# An antibody Fv against the TfoX C-terminal domain-containing protein of Arsenicicoccus

The surface that this antibody covered on the TfoX C-terminal domain-containing protein of Arsenicicoccus was built mainly from two helical stretches and the loops following them. One stretch offered mostly small nonpolar side chains, while the other was rich in charged and polar groups and led into a loop bearing leucine and phenylalanine.

Target sequence: MTAESNHAKDVDKVSGSRARVEALPNIGPKLAAALRAVGVPDAETLRQRGSEAVWRDMREQGLFDDATSLQALEGAVRGVRWHDLDRGLRARLVEIATDPDHENGFAADAG

Starting Fv: VH: QVQLVQSGAEVKKPGASVKVSCKAFGYTFTDFAMHWVRQAPGQGLEWVGWIIPKYGGTNYAQKFQGRVTMTRDTSISTAYMELSRLRSDDTAVYYCARREYVRGAAIGLAYWGQGTMVTVSS VL: DIQMTQSPSSVSASVGDRVTIACRASQSVGSKLNWYQQRPGKAPQLLIYAASSLQSGVPSRFSGSGSGTDFTLTINSLQPEDFATYYCQQSFSFDETFGGGTKLEIK

A model of the two together, with the target as the first chain:
């Protein structure tokens, strides 16, 4: 919708119904700032988009590119500390972070 | 190829504001953060902040919090930096700059605008 | 903020010399350390990224080393075009601070 909302109260409803990402496990100030910078201000948005998609956005923007940050986001989505994630899942997340272009690295050549 | 073209020199009085523009060419503007870096005459480089054009998210150096605003217009591939309540020690060349990327991973600031001299004098 | 300290602030050297420039971070930045060259009146140019990787087009006489808090830029066999100011920059935190610079002057 176009111009500014004439109903300022609707802003309060949105902000009052969503937990900030800092309330999630593993999400410190730096990671929270990065999440907001890529349009993920709250826990609901992070869960909706998923850890991998958000991590790829952050990596493309030069914010985070390491395996620990991807694991931190997945732990946050699941409500657990990242080192408590299943060992198989952690291994898969590390593989994604160390070879992130595996599944989409060839699309650039099509153009 | 990648080119960043900035607006022209500005002369301002203390207390005024200045808004510098940076138009991007040769790449998809919304895919890359835009950085702002300044350099006072005879001094070193000072990072001011960045903006993520896709989302509009910003991060500013603490020194500039409350005085700097970075915006963009994605329809014309242009980033802006506005600095308010100018002081004489804000006299500097202001650069926009973009990172180079290797397979989606950010590296250093490889692309720089030509710089915009902002002079603040009474 | 992560403070970046360069030393020396200036160095005088001759063509053919080997020069080293140090950069120290106030806390670990891992390998997220970049080096820039700036000639008078010009925008900075990226030389080194990720502490030790040469940017495309940079002569092999430039090299970078270090990790964590202590970093070094080395220029082997100085050429006339190398007399410039050199800056380190950390890109570990979002407040991506520069060092104070090292001016390399002809002796």

All structures and changes in binding described here were computed, and none was measured. Antibody residues are labelled heavy or light and numbered sequentially along each chain. Each swap was made on the best design so far, initially the starting Fv, and compared with it.

## Heavy Y55E

With heavy Y55E, in CDR-H2, predicted binding was far weaker. The tyrosine had lain against target A37, V38 and G39 and hydrogen-bonded to target R49 and D57. The variant could not be placed reliably, but glutamate would plausibly forfeit the ring's packing and bring a negative charge near target D57.

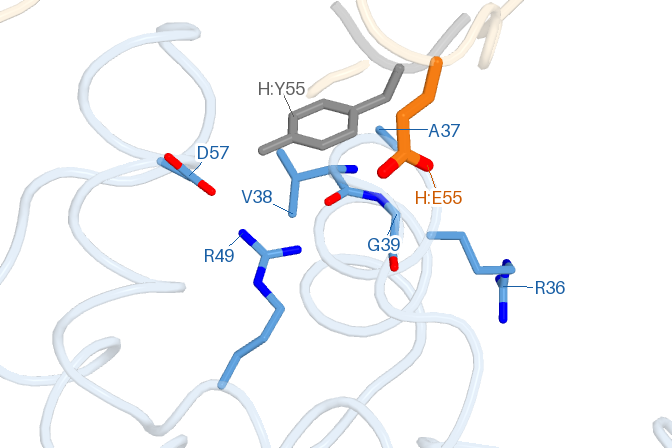
Heavy Y55E laid onto the earlier pose near target A37, R49 and D57, with the old side chain gray, the new one orange and target residues blue. In every panel, a dashed line is a polar contact in that particular model; the text goes by what most predictions agree on, which may be fewer bonds.

## Light F92Y

Light F92Y, in CDR-L3, left predicted binding essentially unchanged and was not kept. Both residues hydrogen-bonded to target K30 through their backbone, which needs no particular ring. Heavy Y55 gained packing against target D57, without evident benefit.

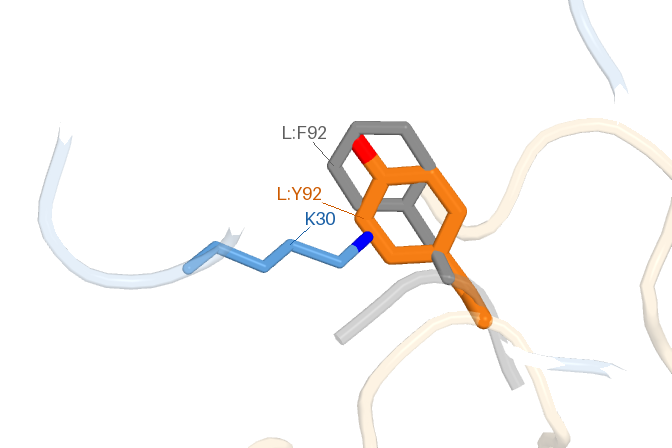
Light F92Y beside target K30.

## Light F94Q

The design carrying light F94Q was predicted to bind far worse. This CDR-L3 phenylalanine had rested on target K30, A33, A34, L63 and F64, spanning a largely nonpolar patch. No dependable pose emerged for glutamine, whose amide would probably be costly to bury there.

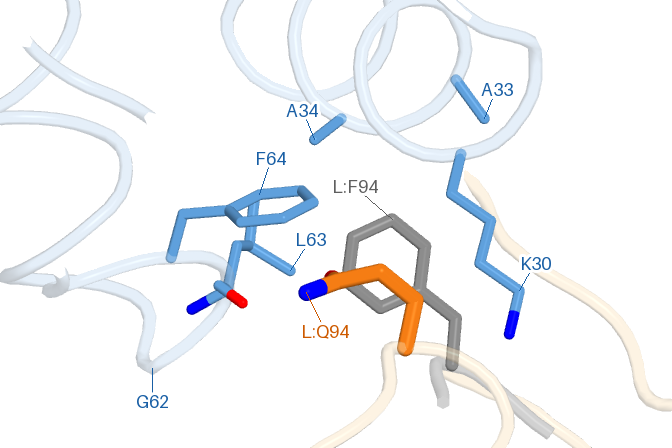
Light F94Q among target K30, A33, A34, L63 and F64.

## Heavy A106D

Heavy A106D, in CDR-H3, was computed to be highly unfavorable. The alanine had only grazed target G62, and the variant's placement was uncertain. Losing so slight a contact hardly explains the result, although there may have been too little room or water for a carboxylate.

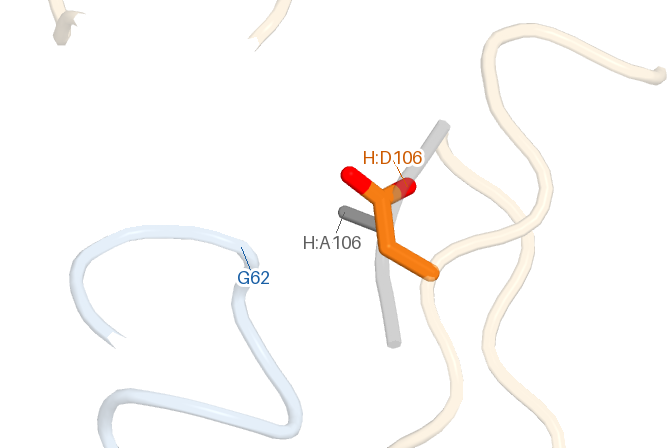
Heavy A106D next to target G62.

## Light F94M

Predicted binding was about the same with light F94M, so phenylalanine stayed. Methionine preserved the packing against target A33, A34, L63 and F64, though not K30, suggesting that a flexible hydrophobic chain could stand in for the ring. The salt bridge from heavy K54 to target D57 and the backbone bond from light F92 to target K30 also disappeared, at no apparent net cost.

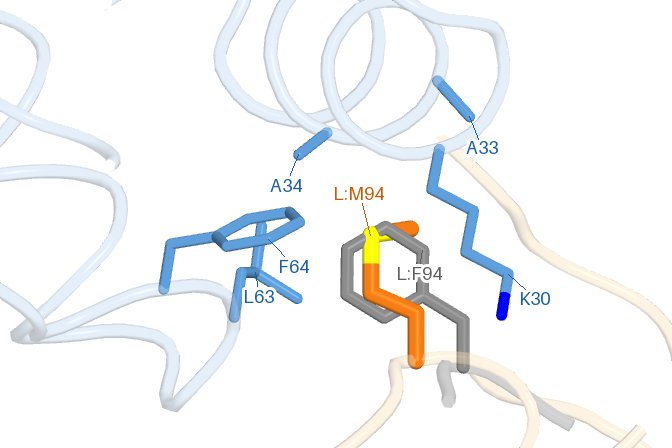
Light F94M with target K30, A33, A34, L63 and F64.

## Heavy A105E

The CDR-H3 swap heavy A105E reduced predicted binding. Alanine had made marginal contact with target R59. Glutamate might in principle pair with that arginine, but the variant gave no trustworthy pose, and the cause of the loss remained unclear.

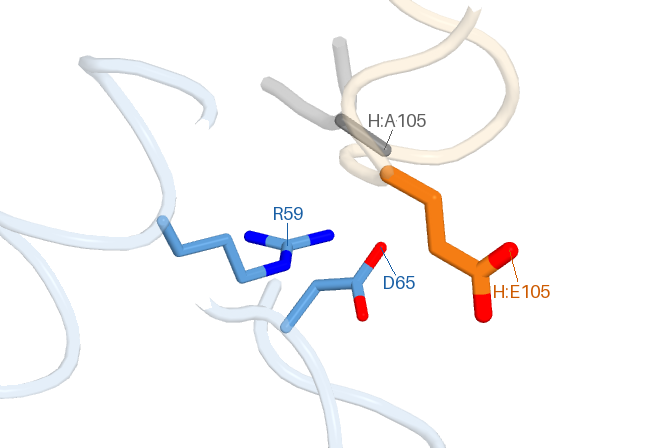
Heavy A105E near target R59 and D65.

## Heavy Y55V

Heavy Y55V produced a design that was far inferior by the score. Its geometry was uncertain, but valine cannot reproduce tyrosine's hydrogen bonds to target R49 and D57 and is probably too short to cover target A37 through G39. Hydrophobic character alone seemed insufficient.

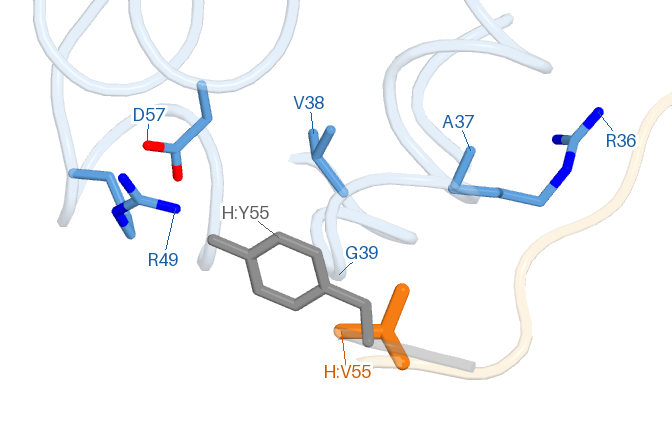
Heavy Y55V with target A37, V38, G39, R49 and D57.

## Heavy K54N

Predicted binding was much weaker after heavy K54N, in CDR-H2. Lysine had formed a salt bridge with target D57, which the shorter, neutral asparagine cannot make, and no reliable complex was obtained. Yet that bridge had vanished harmlessly with light F94M, so its loss may be only part of the explanation.

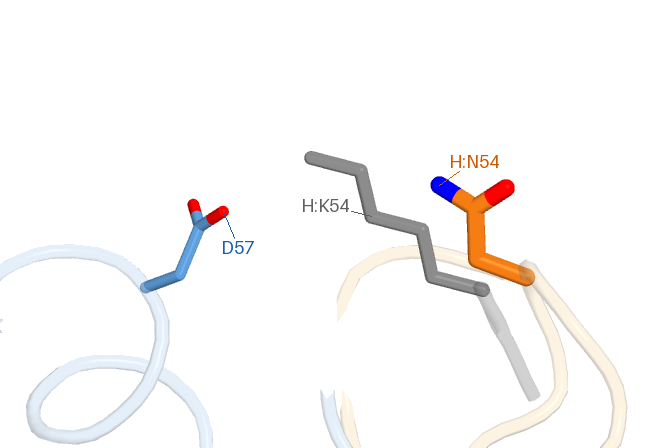
Heavy K54N laid onto the earlier pose beside target D57.

## Heavy Y55R

Heavy Y55R was also computed to be strongly unfavorable. Arginine offered length and a charge complementary to target D57, but the variant found no convincing pose. It may have been repelled by target R49 or fitted poorly over target A37 through G39. Together with the glutamate and valine results, this suggested a need for tyrosine's combination of flat ring and neutral hydroxyl.

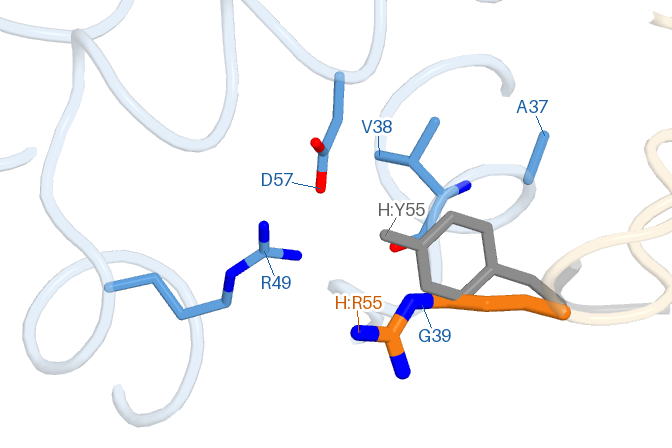
Heavy Y55R near target A37, V38, G39, R49 and D57.

## Heavy D31A

Heavy D31A, in CDR-H1, made little difference to predicted binding and was set aside. Alanine retained aspartate's hydrogen bond to target Q61. That bond came from the antibody's main chain, which probably explains why the carboxylate was dispensable.

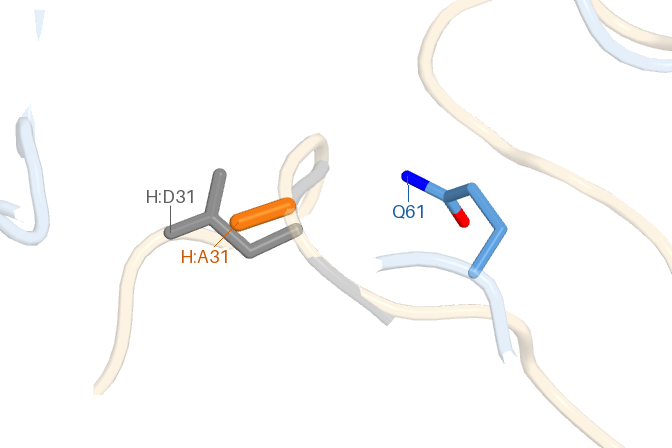
Heavy D31A beside target Q61.

## Heavy A33L

With heavy A33L, the Fv was predicted to bind much worse. This CDR-H1 alanine had likewise bonded to target Q61 through its backbone, and the leucine variant could not be positioned with confidence. The larger side chain may have crowded the interface, since even a backbone contact needs room to form.

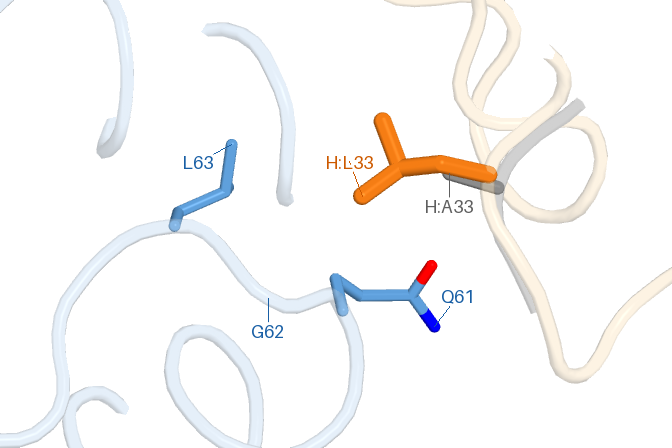
Heavy A33L with target Q61, G62 and L63.

## Heavy F32H

Heavy F32H, in CDR-H1, improved predicted binding and gave a new best design so far. Phenylalanine had brushed target Q61, and histidine lay just as lightly against target E60 and Q61. Elsewhere, the backbone of heavy T30 gained a hydrogen bond to target Q61, and heavy Y55 packed against target D57. The benefit may therefore have been indirect, with the smaller, more polar ring letting the loop settle differently.

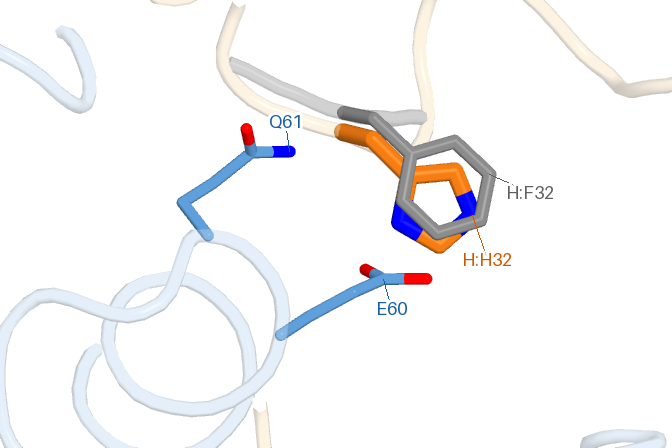
Heavy F32H near target E60 and Q61.

## Heavy G57S

Adding heavy G57S to the design with heavy H32 made predicted binding stronger, and the swap was carried forward. The CDR-H2 glycine had scarcely reached target A37, whereas serine packed against it and hydrogen-bonded to its backbone. A short hydroxyl-bearing side chain seemed well suited to an alanine, whose only polar groups lie in the main chain.

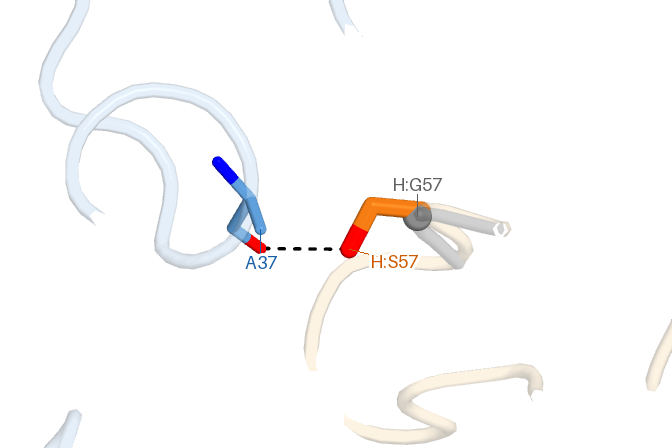
Heavy G57S beside target A37, with the old binder laid onto the new pose.

## Heavy Y101W

On the design with heavy H32 and S57, heavy Y101W was computed to be roughly neutral and was not retained. The CDR-H3 tyrosine had packed against target E60 and hydrogen-bonded to its backbone, while tryptophan made only glancing contact. Those tyrosine interactions apparently offered little net advantage.

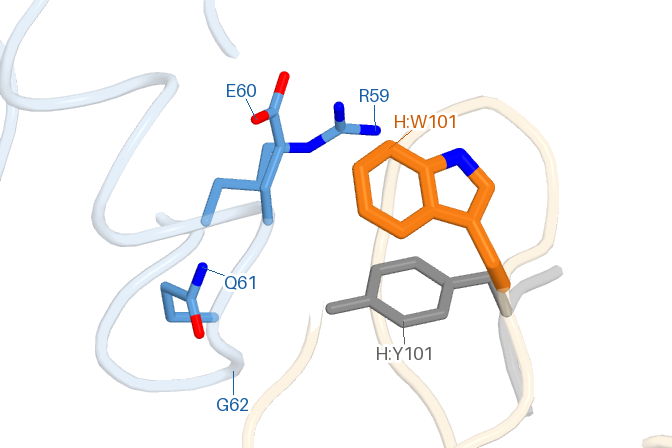
Heavy Y101W with target R59, E60, Q61 and G62.

## Heavy G104A

Predicted binding held about level with heavy G104A, and glycine remained in CDR-H3. Its backbone hydrogen bond to target R59 gave way to faint contacts between alanine and target R59 and T98. Either the bond contributed little or small adjustments offset its loss.

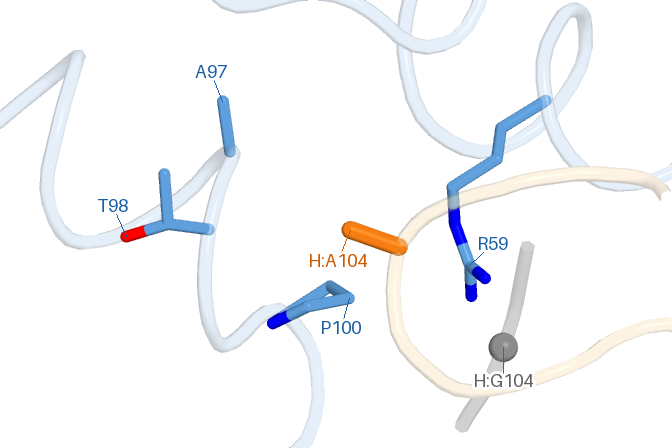
Heavy G104A near target R59 and T98, with the old binder laid onto the new pose.

## Heavy Y101L

Heavy Y101L was computed to be favorable and joined the two retained swaps. Leucine kept the packing against target E60 without tyrosine's hydrogen bond. Farther along CDR-H3, heavy A105 now packed against target R59, and heavy A106 formed a backbone-to-backbone hydrogen bond with the same residue. A close approach of like charges between heavy D31 and target E60 disappeared, as did packing of heavy I52 against target L63. Since tryptophan had brought no gain, leucine's smaller size may have let the loop seat more closely.

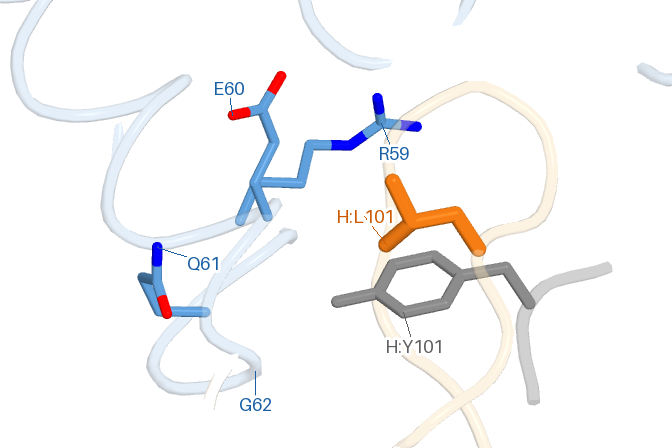
Heavy Y101L with target R59, E60, Q61 and G62.

## Heavy R103H

Heavy R103H, in CDR-H3, left predicted binding much the same and was not adopted. In the best design so far, arginine lay against target P100 and bonded through its backbone to target R59. Histidine kept that bond and exchanged the packing for a hydrogen bond to target D101, apparently an even trade.

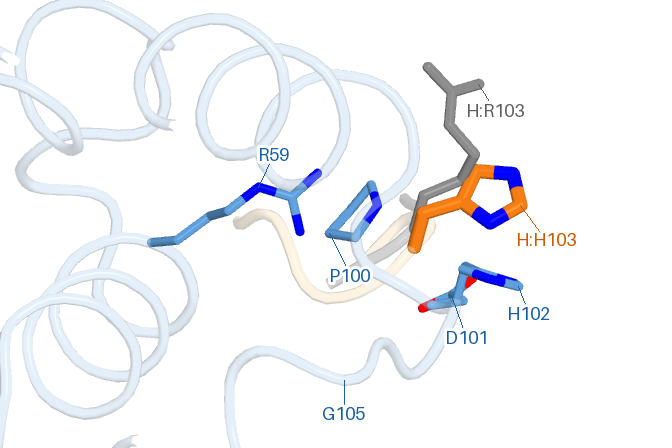
Heavy R103H near target R59, P100 and D101.

## The resulting design and what the target wanted

The best design overall combined heavy F32H, G57S and Y101L. It was predicted to bind far better than the starting Fv, and its interface was modelled with confidence.

Final Fv: VH: QVQLVQSGAEVKKPGASVKVSCKAFGYTFTDHAMHWVRQAPGQGLEWVGWIIPKYGSTNYAQKFQGRVTMTRDTSISTAYMELSRLRSDDTAVYYCARRELVRGAAIGLAYWGQGTMVTVSS VL: DIQMTQSPSSVSASVGDRVTIACRASQSVGSKLNWYQQRPGKAPQLLIYAASSLQSGVPSRFSGSGSGTDFTLTINSLQPEDFATYYCQQSFSFDETFGGGTKLEIK

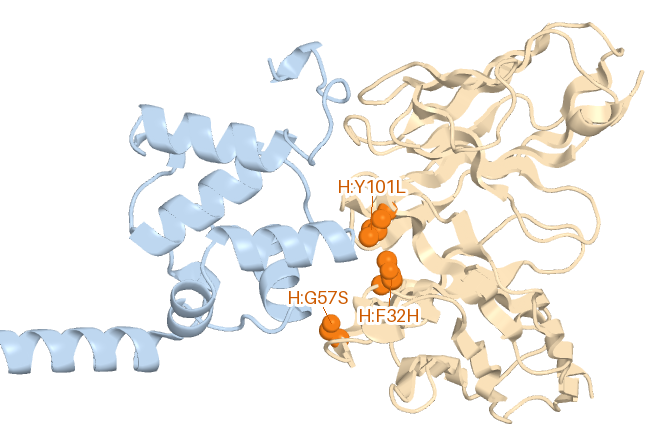
The whole final complex, with the target pale blue, the binder pale orange and the side chains that differ from the start as orange spheres.

The predictions favored two anchors. One was tyrosine at heavy 55, covering target V38 and G39 while hydrogen-bonding to target D57. The other was a sizeable hydrophobic residue, phenylalanine or methionine, at light 94, against target A34, L63 and F64. Heavy W50 on target L63 and the salt bridge from light K32 to target D65 accompanied them, though neither was varied.

Around these anchors, the preferred residues were histidine at heavy 32 near target Q61, lysine at heavy 54, serine at heavy 57 for the backbone of target A37, and leucine at heavy 101 against target E60. Alanine was favored over the larger residues tried at heavy 33, 105 and 106, where the loops approached target R59 and Q61. Heavy 31, 103 and 104 and light 92, which bonded through their backbones, each tolerated the replacement tested.

The predictions argued against replacing the tyrosine anchor, putting a polar amide on the nonpolar patch, shortening heavy K54 to asparagine, adding bulk at heavy 33, and placing acidic side chains at heavy 105 or 106.